A binder for this site on a transcriptional regulator-like protein from Desulfurococcus faces mixed chemistry. The helices place charged side chains beside hydrophobic ones, while the glycine-rich loops offer little to grip beyond their backbone.

The target sequence is: MKAFCEVLNRKIMPTAKSYIAVKLVREYGFTQLEVARILDMKQSAVNYVLTGRRKPKYYESLLSIHGFKQLLDETAASLGTGGSIGFNQCDLCRSLFLRGLYRSVIEAVGEPVDELISPARG

The starting binder is a nanobody: DVQLVESGGGLVQAGGSLRLSCAASGFTFSDYYMYWGRQAPGKGREWVSGIFPDGNDAAYASSVKGRFTISRDNAKNTLYLQMNNLKPEDTALYYCAKRGSIIITPSGRGVELYWGQGTQVTVSS

Computed backbone of the complex, before any changes:
Amino acid sequence: MKAFCEVLNRKIMPTAKSYIAVKLVREYGFTQLEVARILDMKQSAVNYVLTGRRKPKYYESLLSIHGFKQLLDETAASLGTGGSIGFNQCDLCRSLFLRGLYRSVIEAVGEPVDELISPARG
Amino acid sequence: DVQLVESGGGLVQAGGSLRLSCAASGFTFSDYYMYWGRQAPGKGREWVSGIFPDGNDAAYASSVKGRFTISRDNAKNTLYLQMNNLKPEDTALYYCAKRGSIIITPSGRGVELYWGQGTQVTVSS
């Protein structure tokens, strides 16, 4: 779990935030400042995502996973309608496990699934 | 005082049409993105459609795209939803909504929401 959360934060969250940021602005009418506050991003990072100046490394591979894209669509809708307690990476992590997406997203970012799942104890 | 009052709901046969209205007061209506949501019994709230302040851009949930049309009249402070080709799964309490301030807590970040009491739409098969 802890090792997966490190991969989530470093390799998956940038894609998740970028995708959700675009939807919040383009579909749900949020300003870039509001998106930055909701997603805990710098406003400049939101601007770069929206203007196409920045695309996270694993954007295409992660969004090709139908269940992952669907999860992000649902997350954006929840944030956009005020029905969520908020956005955080722990909720995303739990949702990935509950939906059986864990292995798929790890493989999409080029990590060895078996090494990452097994806790390292010395 | 923000007030949103929905009207135009009712009972309709599948394939029929309804037009919902939302009268807004207590804020500068033309400054705000406005949206329609719905809540079926025993389910969470679902975003249906939203419209940007000047009325020129709109977005729709995939389940209603092509059947529903959102519009606004900023001179009358009124939001509309034209619903065509209604299906039984469209049965829900429909409400219009306005977002408020961003709320930041140790457990997360969210958005304050203002909405009306809603208007019931029931589509019989």

All structures and binding outcomes here come from computation rather than experiment. Numbering is sequential along each chain, not by an antibody scheme. Each step changes binder residues in the incumbent, the best design so far, and its changes carry forward only if it becomes the new incumbent.

The first step makes F52->Y in CDR2, with I104->W and S107->R in CDR3. F52 rests on target G29, while I104 and S107 graze target R37 and N88. Predicted affinity falls sharply. Y52 gains a hydrogen bond to the target's V25 backbone, but W104 finds no steady partner. R107 forms a salt bridge with target D91 yet lies near target R94, so repulsion may offset that gain.

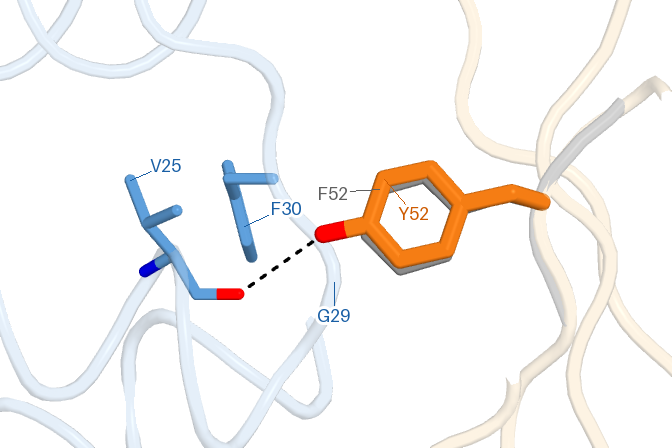
F52->Y near target V25, G29 and F30, with the old binder laid onto the new pose, the old side chain gray, the new orange and target residues blue. Only one of the repeated predictions is pictured each time, with dashes for its possible hydrogen bonds; some don't hold up in repeat predictions, and the text doesn't count them.

Next come F52->L, G110->E and L113->I, replacing the ring on target G29 and light contacts with target G86 and T81. The variant ranks far lower and has no reliable pose, leaving no contacts to explain why.

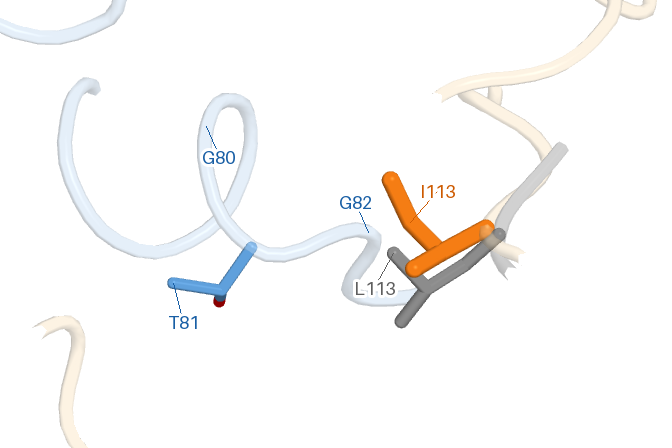
L113->I beside target G80, T81 and G82.

Step three combines F52->H, R99->K and I104->L. Besides the contacts at target G29 and R37, this involves CDR3's R99, which lies against target F30 and hydrogen-bonds to the backbone of target Y28, G29 and G80. The design underperforms badly in silico, and its placement is uncertain. Lysine probably cannot bridge several carbonyls as arginine's guanidinium can, though the other changes may contribute.

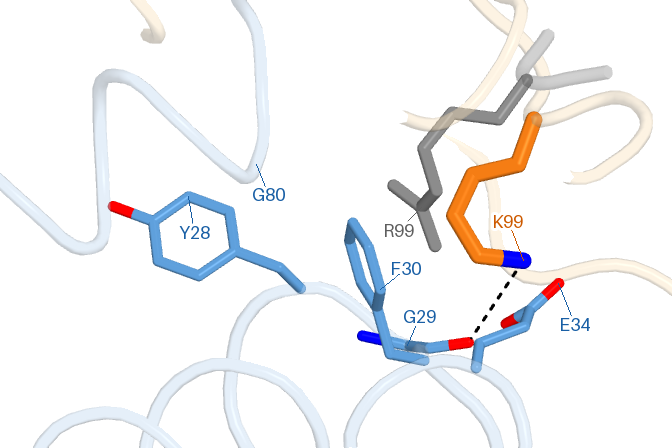
R99->K among target Y28, G29, F30, E34 and G80.

Step four tries F52->Y, I104->M and L113->F, where the old residues meet target G29 and brush target R37 and T81. It ranks lower. Y52 again bonds to target V25, M104 makes no lasting contact, and F113 covers target G80 to G82. Binder R99 trades its bond to target G80 for a salt bridge with target E34, perhaps a poor exchange.

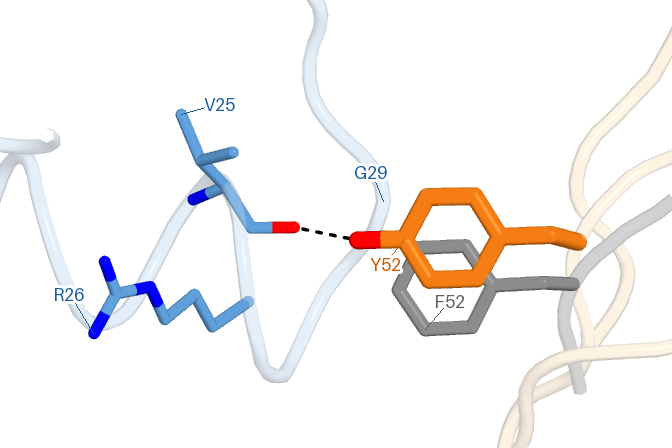
F52->Y near target V25, R26 and G29.

Step five pairs F52->W, over target G29, with G110->Y, at a glycine that just reaches target G86. Predicted affinity rises, and this becomes the incumbent. W52 spreads across target R26, E27 and G29, Y110 lies along target S84 to G86, and binder L113 gains target G82. Both larger side chains plausibly bury more surface, but their shares cannot be separated.

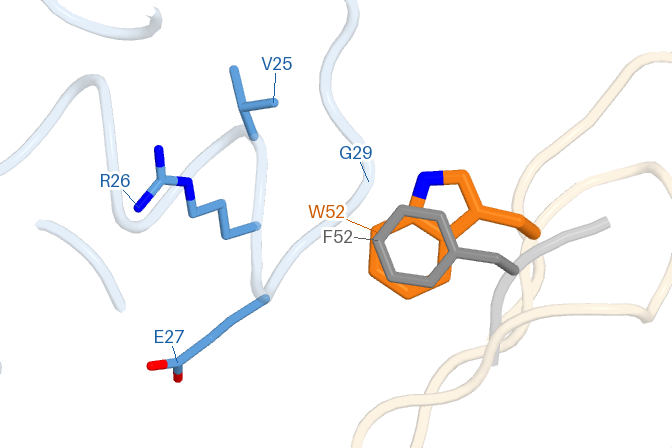
F52->W beside target V25, R26, E27 and G29.

Step six makes W52->V, V111->L and L113->Y. W52 covers the patch just described, V111 sits against target F30 and I38, and L113 against target T81 and G82. The result ranks far lower, with no dependable pose. Valine's shorter reach at 52 or crowding in CDR3 could be responsible.

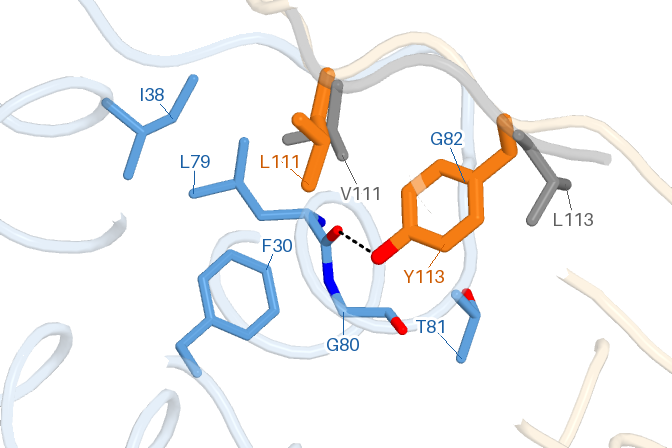
L113->Y and V111->L with target F30, I38 and L79 to G82.

In step seven, I102->L and I104->F alter a CDR3 residue lying on target E34, R37 and I38 and another grazing target R37. The pair underperforms in silico. L102 loses target E34, F104 still only skims target R37, and binder Y110 leaves target I85 and G86, suggesting a looser fit for the loop.

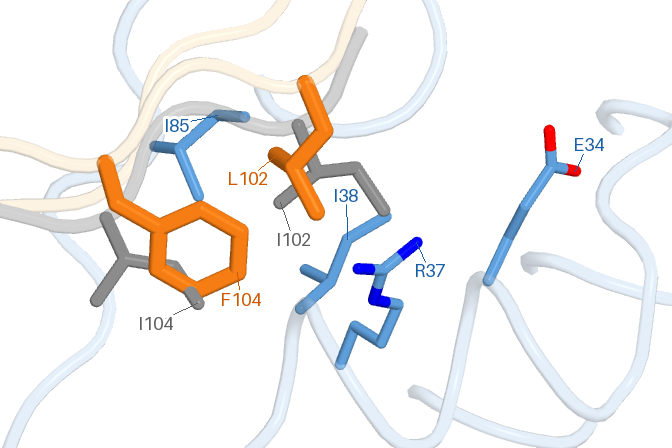
I102->L and I104->F near target E34, R37, I38 and I85.

Step eight applies W52->F and Y110->G, restoring the starting residues opposite the target's G29 patch and S84 to G86, plus E112->K at a position without steady contact. Predicted affinity falls. F52 reaches only target G29, G110 hardly meets target S84, and K112 stays unengaged, consistent with the larger rings having helped.

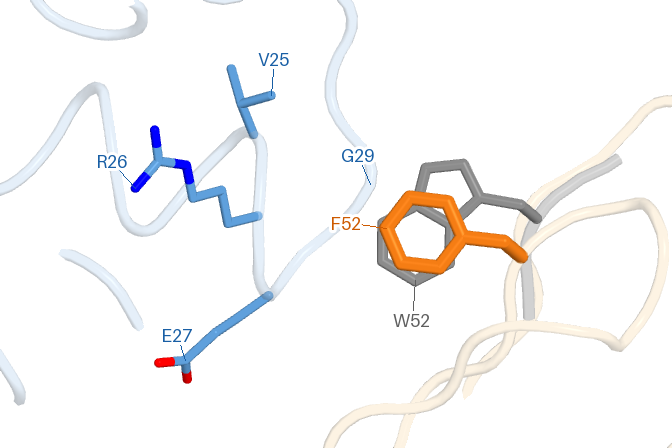
W52->F beside target V25, R26, E27 and G29.

Step nine brings Y33->Q, S107->N and Y110->Q. In CDR1, Y33 bonds to the target's E27 backbone and leans on its Y28 and G29; S107 brushes target N88, and Y110 lines target S84 to G86. The variant ranks far lower and cannot be placed with confidence. Losing two aromatic contacts is a plausible cause.

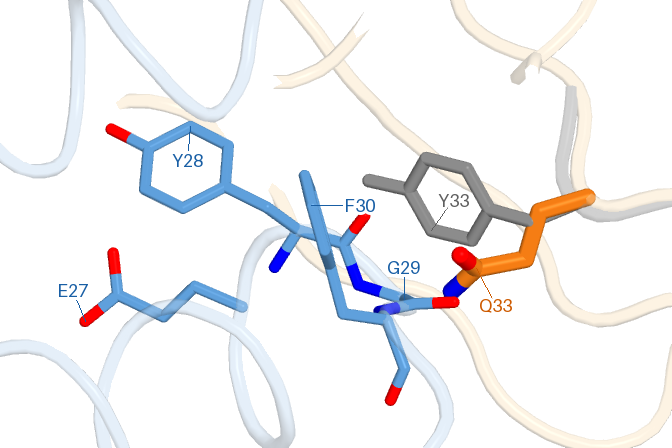
Y33->Q, laid onto the earlier design's pose, with target E27 to F30.

Step ten combines I104->F, G108->S and R109->K. I104 grazes target R37, and G108 has no steady partner. R109 touches target I38, forms a salt bridge with target D40 and bonds to the backbone of target R37 and F87. The design outperforms the incumbent in silico and replaces it. K109 keeps the salt bridge and bonds to the backbone of target R37, I38 and I85. F104 now settles on target R37 and I38, while S108 stays free. Since F104 made little contact in step seven, its fit probably depends on its neighbors.

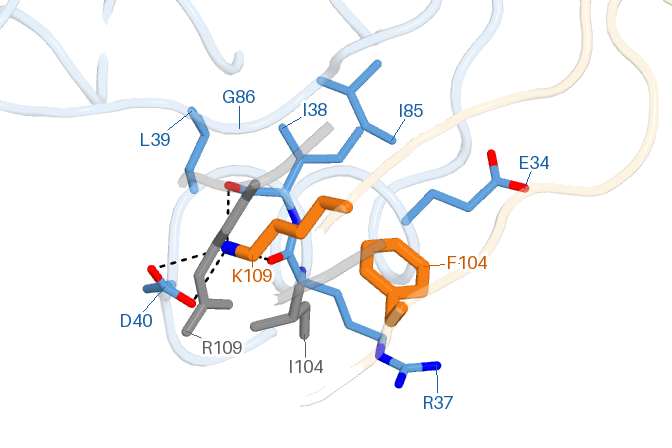
R109->K and I104->F among target E34, R37 to D40, I85 and G86.

Step eleven makes I102->L, at a residue now against target F30 and E34, and T105->S, at one with no stable contact. The ranking is essentially unchanged. L102 and binder V111 both add target I85, while binder K109 loses its packing against target I38, so the effects may cancel.

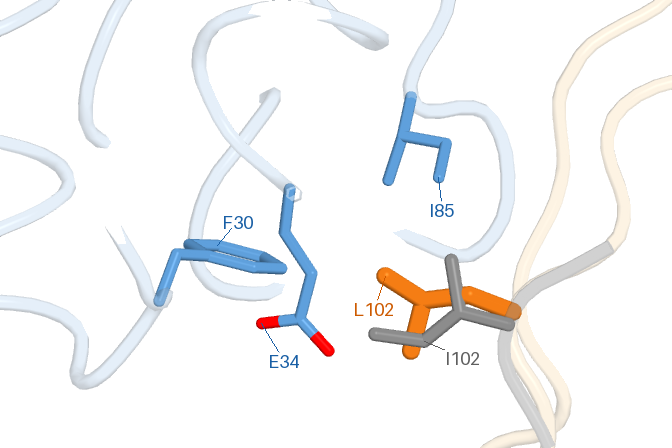
I102->L with target F30, E34 and I85.

Y35->S, R99->I and F104->Y follow. Y35 touches target T81, R99 bonds to the backbone of target Y28 and G29, and F104 covers target R37 and I38. Predicted affinity falls steeply, and no trustworthy pose emerges. Isoleucine's side chain cannot donate hydrogen bonds, making the loss of R99 a likely contributor.

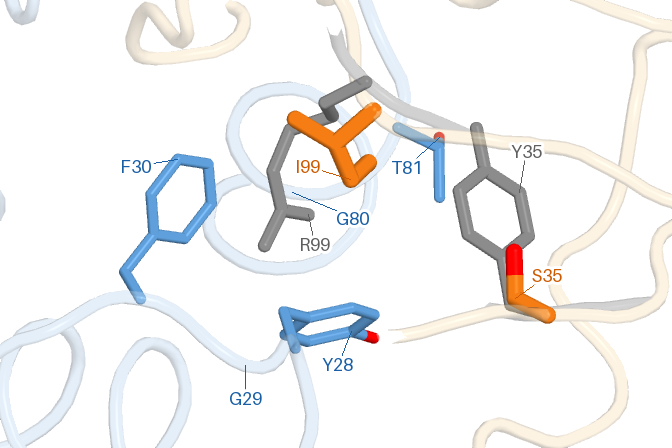
R99->I and Y35->S, laid onto the earlier design's pose, with target Y28 to F30, G80 and T81.

Step thirteen tries F104->R, Y110->A and V111->I. F104 lies on target R37 and I38, Y110 now only brushes target G83 and I85, and V111 shares a backbone hydrogen bond with target G83. The variant ranks far lower. R104 gains a salt bridge to target D40, but I111 shifts from target G83 to F30, and binder K109 loses its backbone bond to target I85. The new charge pair apparently cannot replace that backbone pairing.

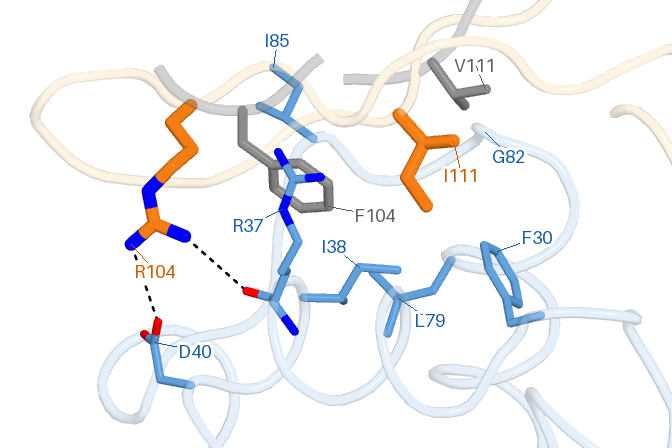
V111->I and F104->R near target F30, R37, I38, D40 and I85.

Step fourteen makes W52->Y and R99->Y, at the residues covering target R26, E27 and G29 and bonding to the adjacent backbone. It underperforms heavily in silico, without a settled pose. Tyrosine probably reproduces neither tryptophan's breadth nor arginine's multiple hydrogen bonds.

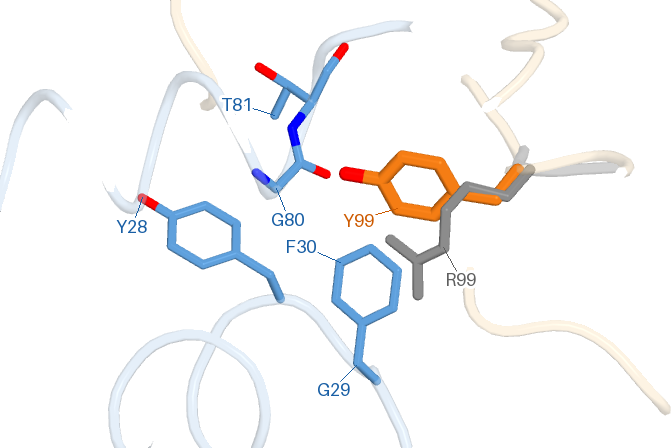
R99->Y, laid onto the earlier design's pose, with target Y28 to F30, G80 and T81.

In step fifteen, Y33->F alters the residue bonded to target E27, and S101->D one with no steady contact. Predicted affinity falls a long way. F33 still meets target Y28 and G29 but lacks the hydrogen bond, and binder W47, I102 and F104 each lose some packing. The missing hydroxyl may matter, as may the new negative charge in CDR3.

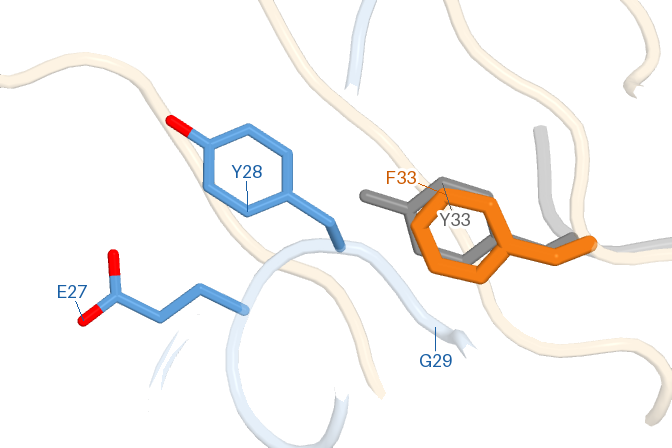
Y33->F beside target E27, Y28 and G29.

Step sixteen combines D57->T in CDR2 with I102->L and I103->T. Only I102 has steady contacts, with target F30 and E34. The design ranks higher and becomes the incumbent. L102 and binder V111 add target I85, and neither threonine engages the target. The same contact shifts brought no gain in step eleven, so they do not explain this one.

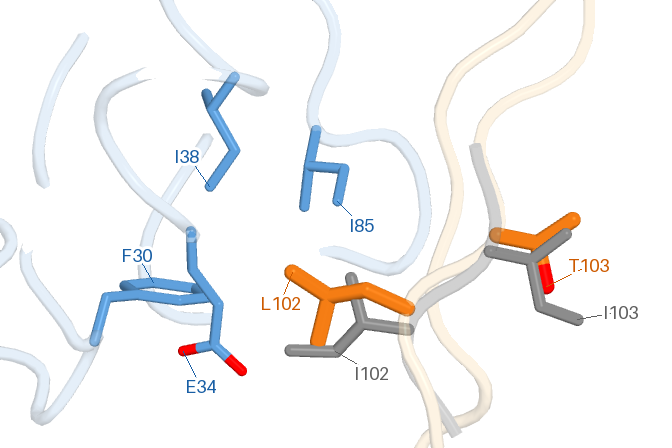
I102->L and I103->T near target F30, E34, I38 and I85.

This design is the overall best, ranking far above the start with a confidently predicted interface. It carries F52->W, D57->T, I102->L, I103->T, I104->F, G108->S, R109->K and G110->Y.

Its sequence is: DVQLVESGGGLVQAGGSLRLSCAASGFTFSDYYMYWGRQAPGKGREWVSGIWPDGNTAAYASSVKGRFTISRDNAKNTLYLQMNNLKPEDTALYYCAKRGSLTFTPSSKYVELYWGQGTQVTVSS

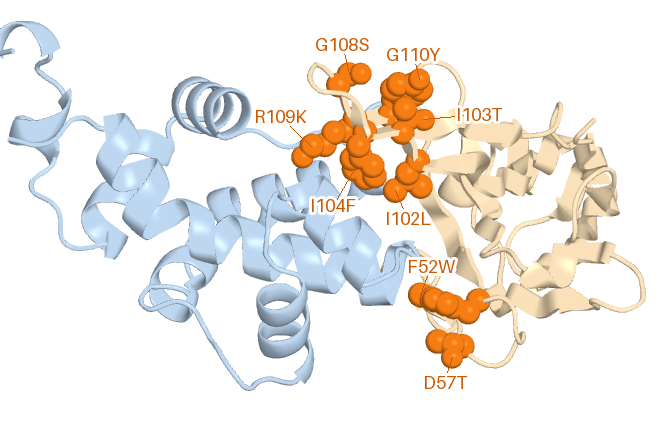
The final complex, with the target pale blue, the binder pale orange and side chains that differ from the start as orange spheres.

The predictions favor a binder that hydrogen-bonds to the target's exposed backbone and packs around those bonds. Against target R26 to F30, that means tyrosine at binder position 33, tryptophan at 52 and arginine at 99, supported by binder Y35 and W47 on target T81. In CDR3, they favor hydrophobic residues at 102 and 104 facing target F30, I38 and I85, lysine at 109 reaching target D40, and V111 and L113 along the target's glycine-rich loop. Binder Y110 arrives with a gain but ends without firm contact.

Designs rank lower when they replace binder R99 or Y33, shrink position 52, enlarge 111, or add salt bridges at the expense of backbone bonds. Because the changes always come in groups, each single-position preference remains an inference.